Researcher: The binder, an antibody Fv, covers a mostly helical surface of a UrcA family protein from Sphingomonas, where hydrophobic side chains lie among polar and charged ones.

The target is: MILVSLMLALALAPPPSNGTPPAKAAWESCLQTFAQVESLGSKSDVTIAVGALAACSSDRDRYTKSLIREAGASPQTGQTAIERAQKQIAADQRDLTIRLLSFIRRARRT

The starting design is: VH: QVQLVQSGAEVKKPGASVKVSCKAFGYTFTFALLHWVRQAPGQGLEWVGWILHYNGTTNYAQKFQGRVTMTRDTSISTAYMELSRLRSDDTAVYYCARLDGPEMYFDIWGQGTMVTVSS VL: DIQMTQSPSSVSASVGDRVTIACRASESIGSELNWYQQRPGKAPQLLIYAASKLHSGVPSRFSGSGSGTDFTLTINSLQPEDFATYYCQQPDLLSSTFGGGTKLEIK

Modelled complex:
Amino acid sequence: MILVSLMLALALAPPPSNGTPPAKAAWESCLQTFAQVESLGSKSDVTIAVGALAACSSDRDRYTKSLIREAGASPQTGQTAIERAQKQIAADQRDLTIRLLSFIRRARRT
Amino acid sequence: QVQLVQSGAEVKKPGASVKVSCKAFGYTFTFALLHWVRQAPGQGLEWVGWILHYNGTTNYAQKFQGRVTMTRDTSISTAYMELSRLRSDDTAVYYCARLDGPEMYFDIWGQGTMVTVSS
Amino acid sequence: DIQMTQSPSSVSASVGDRVTIACRASESIGSELNWYQQRPGKAPQLLIYAASKLHSGVPSRFSGSGSGTDFTLTINSLQPEDFATYYCQQPDLLSSTFGGGTKLEIK
């Protein structure tokens, strides 16, 4: 049931909001779907968040690889662009981690 | 047994930086949010921020944004808080604390680290 | 940020008295409020979470109540070991805040 729900949610993910890359939106959708189901159980909020981050690593990897590929070019330009992409990936991970923890908290208030 | 053990007291001059460590014992601390809370002598508790040990994500109180950096070393289950450009009103006991369970409270606290900033 | 206002800032009471400490949030926090006790020279210890739930091992003379913006910690039949400072906390992960504290003096 849970695994089937996760697969269906990934396949039927809502369209990304304006200005959000589709792969980033898919990553967040995976995190929230996993966390929604796990929030029905008894695990701590942080344990659920860590589990979601681990379970959705494929979506993270797809997004981060796309950013690195878009940054690639000449050796010098590629190095600076790759460094910028890595900073963006770290910022996105922080953003989604904070939003995930907030999402779990809200899900458990109801 | 879950336990948080902090580094020893520090004396610093204004303008310097201090780095306080907090070592976790027990496997559950690897996945915990580690909060930092400070208390100036004779004063109340003040929240500084947190770090998620799993991926290094941080969130800081606005008062400390730009002066505080929280890090961790996953290999030794240790979190760090560094405060830069110290001034005398940063003199305080600094606590690390774990946020526990599905309930949002701090039930495991470190013993505290006194940081004294004086000319 | 949600500001937490505690009152009174200090209270003197005798062993056996009933003491009430108030905490007010600047906006509604539902029931998401914690109470901590701090004895001199020690780290704080949790007493009450979710406004009214006693933490494991806390004596039943402690109780909490309230929701929304107004919260109360009550100590029935004050004991000598209850000499301490008490803090309320709203535990929001984006910006957690503590009340200013209430120092309870036994006398």

Modeller: Every structure and binding change here is computed from modelled interfaces, not measured. Numbering runs sequentially along each chain.

Researcher: How is binding affected by heavy-chain Asn55→His, in CDR-H2?

Modeller: Very negatively, the prediction says. Asparagine rests against target Gln93 and hydrogen-bonds to target Thr97, while the mutant has no reliable placement. A bulkier ring may be unable to reproduce the amide's bonding geometry.

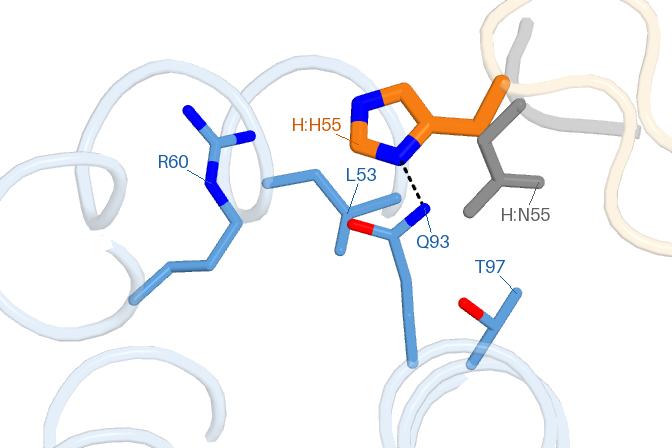
Heavy-chain Asn55→His near target Gln93 and Thr97, with the old side chain gray, the new one orange and target residues blue. Throughout, dashed lines are the polar contacts of just the one model drawn; the discussion ignores those that don't recur across predictions.

Researcher: Is it true that heavy-chain Tyr54→Ser, next door, would leave binding unaffected?

Modeller: No, predicted binding drops sharply. Tyrosine lies against target Val50 and Leu53, and with serine the complex becomes uncertain. Serine is probably too small and polar to cover that hydrophobic patch.

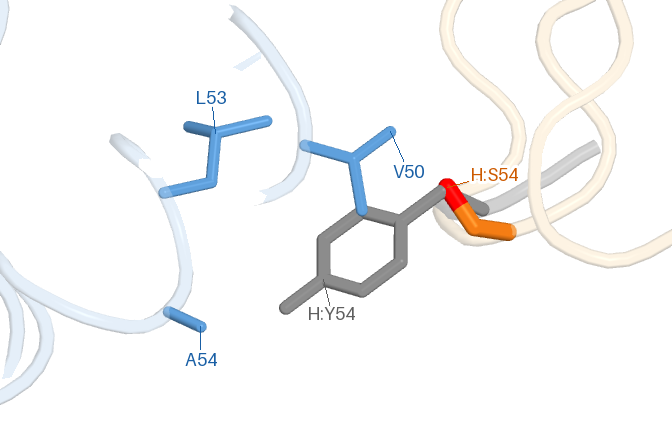
Heavy-chain Tyr54→Ser with target Val50, Leu53 and Ala54.

Researcher: Rate heavy-chain Thr57→Ser, also in CDR-H2.

Modeller: Very harmful to predicted binding. Threonine fits against target Arg94 and Thr97; the mutant cannot be positioned with confidence. Serine keeps the hydroxyl, so the missing methyl group seems to matter.

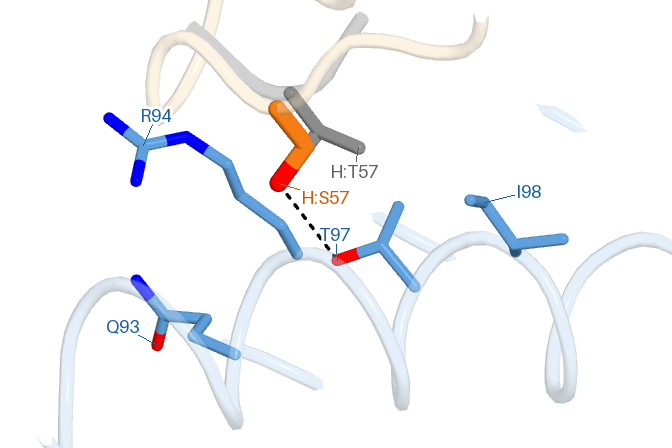
Heavy-chain Thr57→Ser with target Arg94 and Thr97.

Researcher: What does heavy-chain Thr57→Tyr do to binding?

Modeller: It is predicted to weaken it greatly. No dependable arrangement replaces threonine's contacts with target Arg94 and Thr97. A large ring may not fit so close to the helix.

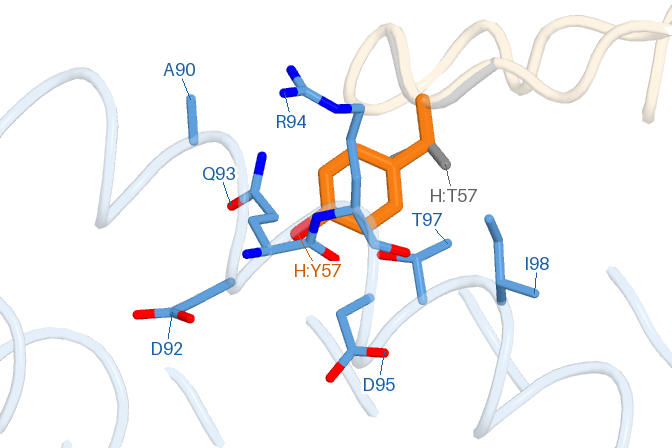
Heavy-chain Thr57→Tyr, overlaid on the earlier design's pose, with target Gln93, Arg94 and Thr97.

Researcher: Would light-chain Glu32→Arg in CDR-L1, together with light-chain Leu93→Ile in CDR-L3, leave binding unchanged?

Modeller: No, computed binding falls steeply. Glutamate forms salt bridges with target Arg105 and Arg109, and leucine touches target Leu101. The mutant's binding mode is unresolved. Repulsion between arginines is plausible, but the reshaped light-chain 93 could also contribute.

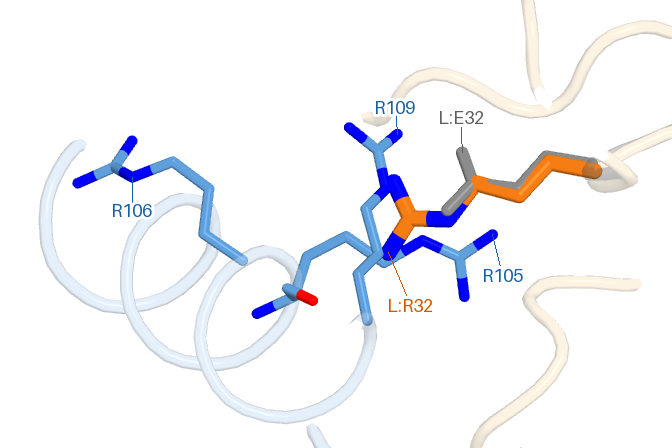
Light-chain Glu32→Arg, overlaid on the earlier design's pose, with target Arg105 and Arg109.

Researcher: How would you rate heavy-chain Thr57→Gln?

Modeller: Strongly harmful in the model. Threonine's fit against target Arg94 and Thr97 gives way to an uncertain interface. With smaller, aromatic and longer polar replacements all faring badly, the site appears to prefer a compact, branched shape.

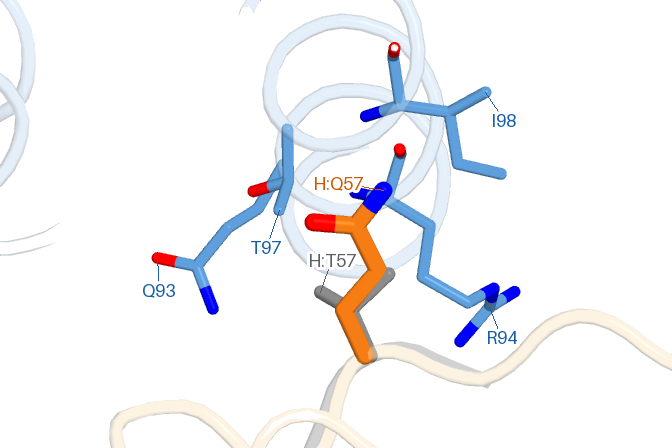
Heavy-chain Thr57→Gln, overlaid on the earlier design's pose, with target Arg94 and Thr97.

Researcher: How does binding respond to heavy-chain Phe31→Leu, in CDR-H1?

Modeller: Positively, by prediction, and the mutant becomes the working design. Leucine meets target Val50 just as phenylalanine does, while heavy-chain Asn55 loses its packing against target Gln93. An aliphatic side chain apparently suffices here, though the contacts don't explain the gain.

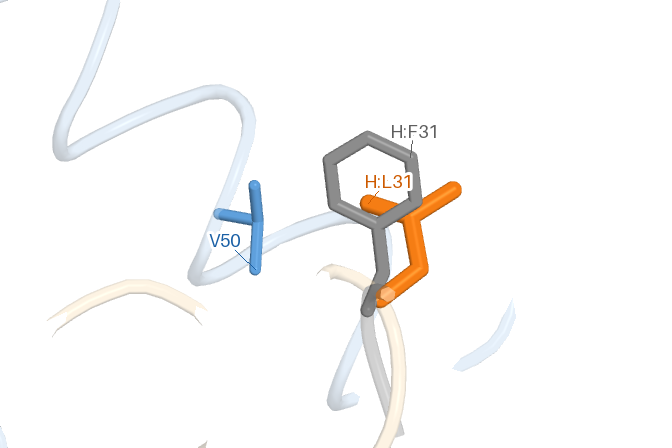
Heavy-chain Phe31→Leu with target Val50.

Researcher: Is binding indifferent to heavy-chain Met104→Tyr, in CDR-H3?

Modeller: No, predicted binding rises, and tyrosine is kept. In the working design, methionine only grazes target Asp45. Tyrosine hydrogen-bonds to that aspartate and packs against both it and target Arg105. A ring tipped with a hydroxyl seems to suit this charged patch, even though heavy-chain Thr57 gives up a contact with target Ile98.

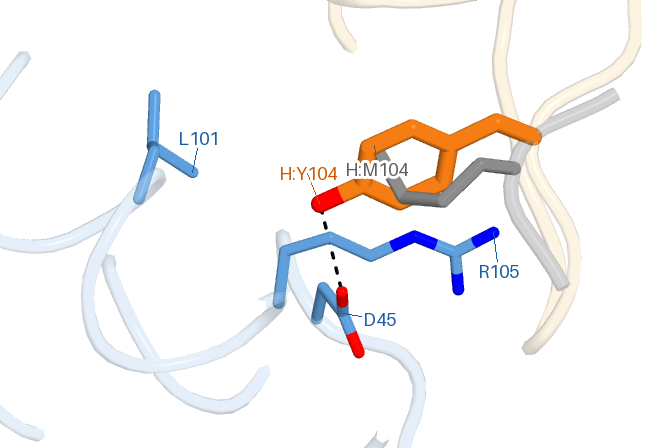
Heavy-chain Met104→Tyr with target Asp45, Leu101 and Arg105.

Researcher: Rate heavy-chain Asn55→Ser as a modification.

Modeller: Harmful, the model suggests. In the current working design, asparagine again lies against target Gln93 and bonds to target Thr97. Serine merely brushes the glutamine and loses the bond, probably for lack of reach. Elsewhere, light-chain Leu94 gains contact with target Ile98, and heavy-chain Trp50 loses its packing against target Leu101.

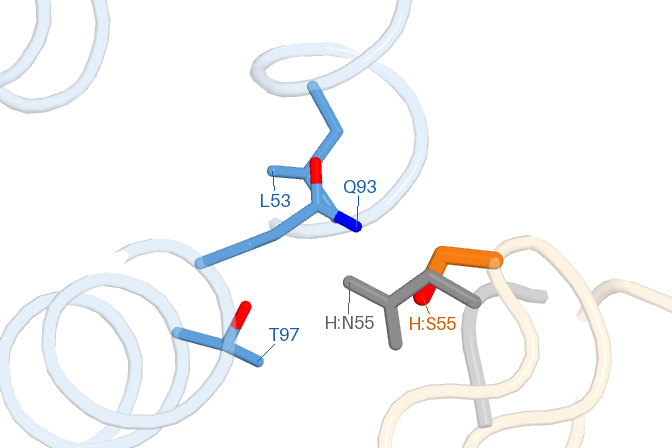
Heavy-chain Asn55→Ser with target Gln93 and Thr97.

Researcher: How is binding affected by heavy-chain Leu52→Asp, in CDR-H2?

Modeller: Very negatively, as computed. Leucine lightly touches target Val46, Val50, Leu53 and Thr97, and aspartate yields no trustworthy complex. Burying a charge in these largely nonpolar surroundings is likely costly, however light the original contacts.

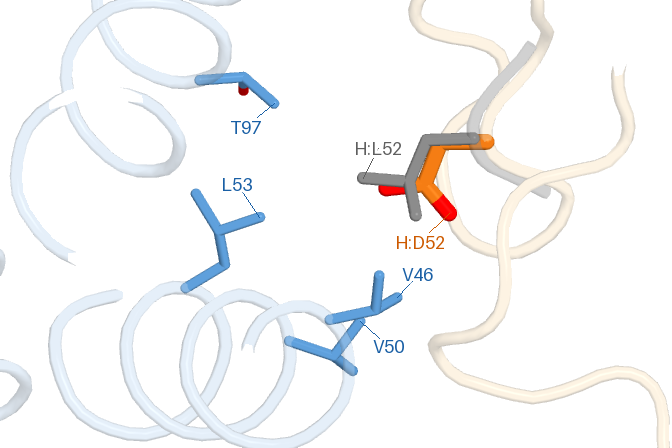
Heavy-chain Leu52→Asp, overlaid on the earlier design's pose, with target Val46, Val50, Leu53 and Thr97.

Researcher: Would heavy-chain Gly101→Arg, in CDR-H3, leave binding as it is?

Modeller: No, binding is expected to drop. Glycine skims target Ser44 and Asp45, whereas arginine skims only the serine. It forms no salt bridge with the aspartate, so it seems to add bulk and charge without a partner.

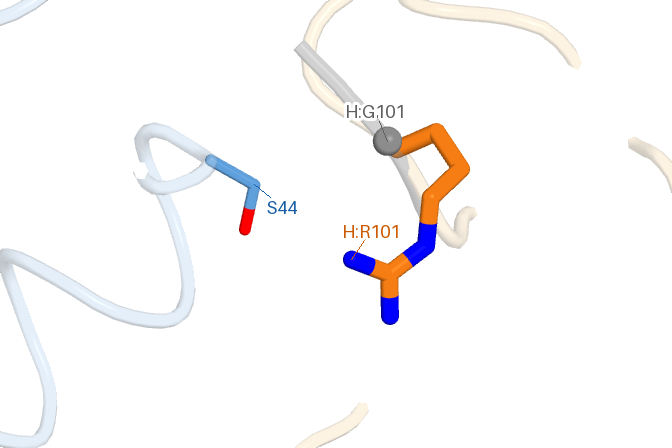
Heavy-chain Gly101→Arg with target Ser44.

Researcher: What is your rating of light-chain Glu32→Ser?

Modeller: Neutral, most likely: predicted binding is about the same, and glutamate stays. The salt bridges to target Arg105 and Arg109 are exchanged for a hydrogen bond to the former. A neutral polar partner may be enough, since salt bridges often repay little more than the cost of shedding water.

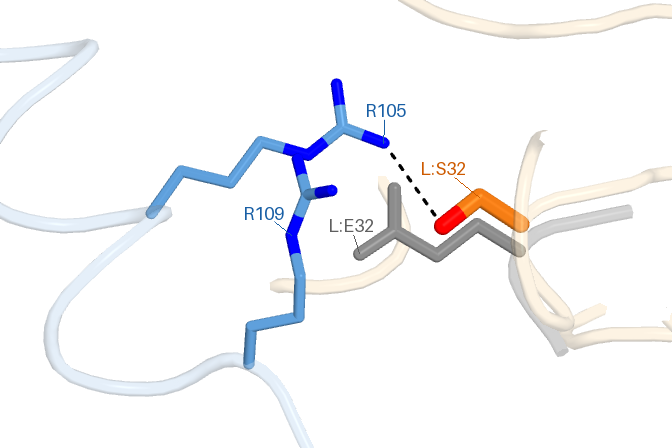
Light-chain Glu32→Ser with target Arg105 and Arg109.

Researcher: What happens with heavy-chain Leu33→Tyr in CDR-H1 plus light-chain Leu94→Ser in CDR-L3?

Modeller: Modelled binding gets far worse. The heavy-chain leucine sits against target Val46, and the light-chain one just reaches target Ile98. The mutant has no convincing placement. Crowding by tyrosine, lost hydrophobic surface with serine, or both could be responsible.

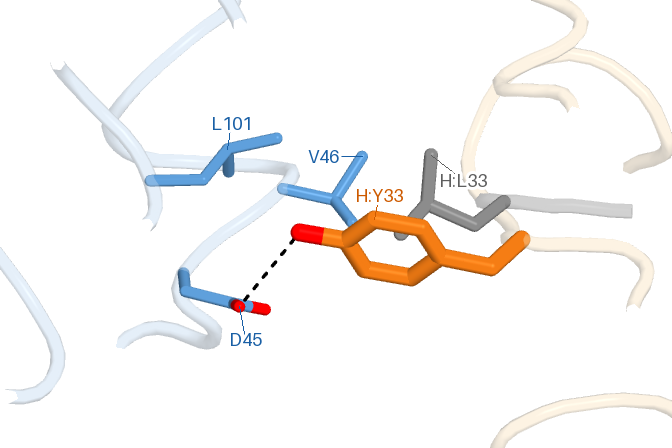
Heavy-chain Leu33→Tyr with target Asp45, Val46 and Leu101.

Researcher: Is it true that heavy-chain Glu103→Arg in CDR-H3, paired with light-chain Glu32→Ser, would leave binding unaffected?

Modeller: No, predicted binding drops severely. Both glutamates form salt bridges with target Arg105, the light-chain one also with target Arg109, and the mutant's interface is indeterminate. Because the serine mutation alone is neutral, suspicion falls on the new arginine, alone or in combination. It probably repels target Arg105, with neither glutamate left to compensate.

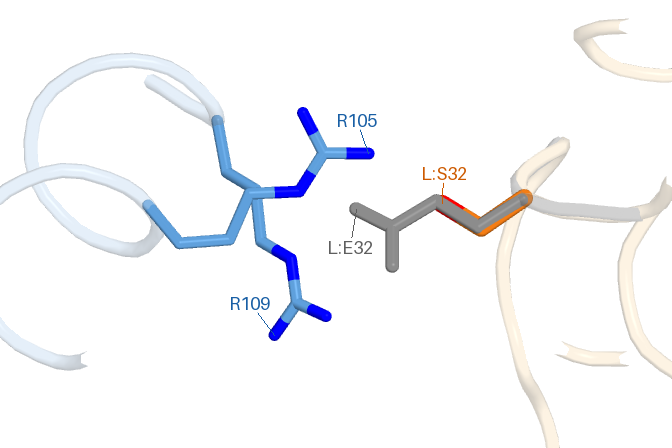
Light-chain Glu32→Ser, overlaid on the earlier design's pose, with target Arg105 and Arg109.

Researcher: Rate heavy-chain Pro102→Asn, in CDR-H3.

Modeller: Beneficial, by prediction, so it joins the working design. Proline makes only glancing contact with target Ser44, Asp45 and Arg105. Asparagine settles against that serine, and heavy-chain Gly101 gains a backbone-to-backbone hydrogen bond with target Asp45. Removing proline's constraint may let the two backbones align.

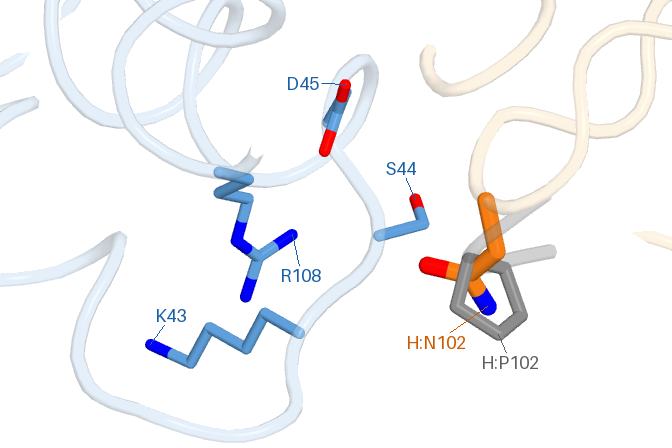
Heavy-chain Pro102→Asn with target Lys43, Ser44 and Asp45.

Researcher: How do heavy-chain His53→Pro in CDR-H2 and heavy-chain Gly101→Thr together affect binding?

Modeller: Positively in the model, and both are carried forward. Neither histidine nor proline touches the target consistently. Threonine trades glycine's backbone bond to target Asp45 for a hydrogen bond to the backbone of target Val46, and also nestles against that valine. The backbone of light-chain Pro91 gains a hydrogen bond to target Arg105, while packing is lost between heavy-chain Tyr54 and target Ala54, and between light-chain Leu93 and target Leu101. Threonine's contacts look useful, but proline might help by shaping its loop, so neither gets sole credit.

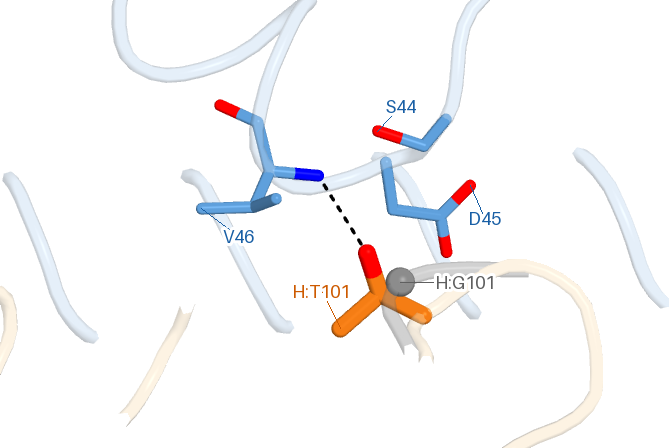
Heavy-chain Gly101→Thr with target Ser44, Asp45 and Val46.

Researcher: Would binding be unchanged by heavy-chain Tyr104→Glu?

Modeller: No, it is predicted to fall. Tyrosine's hydrogen bond and packing are replaced by a salt bridge to target Arg105, but the new negative charge sits close to target Asp45 and probably repels it. Heavy-chain Thr101 also loses its hold on target Val46, and heavy-chain Leu33 shifts from target Leu101 to that valine.

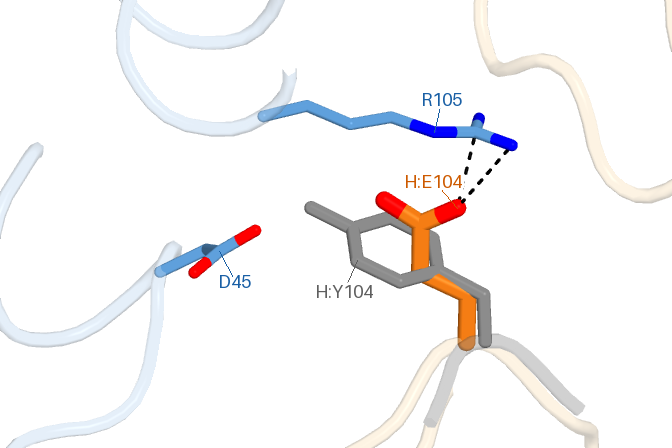
Heavy-chain Tyr104→Glu with target Asp45 and Arg105.

Researcher: How do you rate heavy-chain Tyr54→Leu?

Modeller: Very harmful to computed binding. Leucine only grazes target Val50 and Leu53, where tyrosine packs. Heavy-chain Leu33 loses its contact with target Leu101, and heavy-chain Thr101 its bond and packing with target Val46. Taken with the serine mutant, this suggests the patch needs the ring's breadth, beyond hydrophobicity alone.

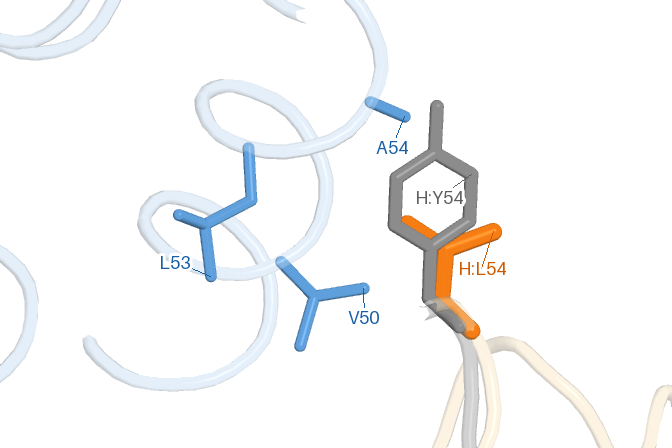
Heavy-chain Tyr54→Leu, with the old binder overlaid on the new pose, beside target Val50, Leu53 and Ala54.

Researcher: Which design is best overall?

Modeller: The one combining heavy-chain Phe31→Leu, His53→Pro, Gly101→Thr, Pro102→Asn and Met104→Tyr. It is predicted to bind far better than the start, with a confidently modelled interface.

Its sequence is: VH: QVQLVQSGAEVKKPGASVKVSCKAFGYTFTLALLHWVRQAPGQGLEWVGWILPYNGTTNYAQKFQGRVTMTRDTSISTAYMELSRLRSDDTAVYYCARLDTNEYYFDIWGQGTMVTVSS VL: DIQMTQSPSSVSASVGDRVTIACRASESIGSELNWYQQRPGKAPQLLIYAASKLHSGVPSRFSGSGSGTDFTLTINSLQPEDFATYYCQQPDLLSSTFGGGTKLEIK

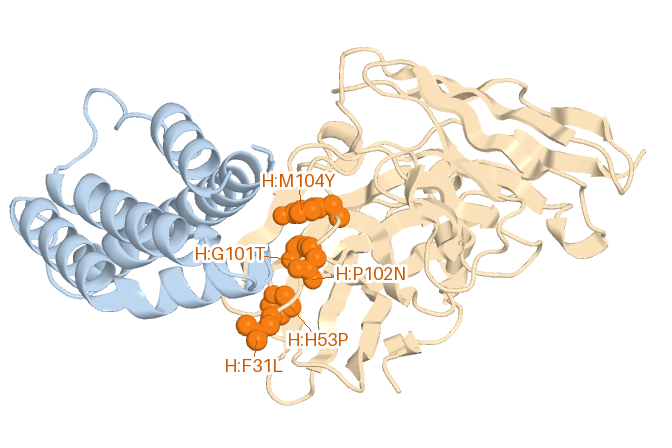
The whole final complex, with the target pale blue, the binder pale orange and side chains that differ from the start as orange spheres.

Researcher: What does this target want from a binder?

Modeller: The predictions favor a closely fitted heavy-chain CDR-H2: aromatic Tyr54 over target Val50 and Leu53, the amide of heavy-chain Asn55 bonded to target Thr97, and compact, branched heavy-chain Thr57 against target Arg94 and Thr97. Around them, heavy-chain Leu31 covers target Val50, while heavy-chain Leu33 and Trp50 cover target Leu101.

In CDR-H3, they favor neutral hydrogen-bonding side chains facing target Ser44, Asp45 and Val46: heavy-chain Tyr104, Asn102 and Thr101, the threonine supported only alongside heavy-chain Pro53. Near target Arg105 and Arg109, acidic or small polar partners suit, with glutamate and serine about equal at light-chain 32.

They disfavor resizing those CDR-H2 contacts, putting an acid at heavy-chain 52 or beside target Asp45, and placing arginine at heavy-chain 101. Positive charge facing the target's arginines also looks worth avoiding, though that evidence comes from paired mutations.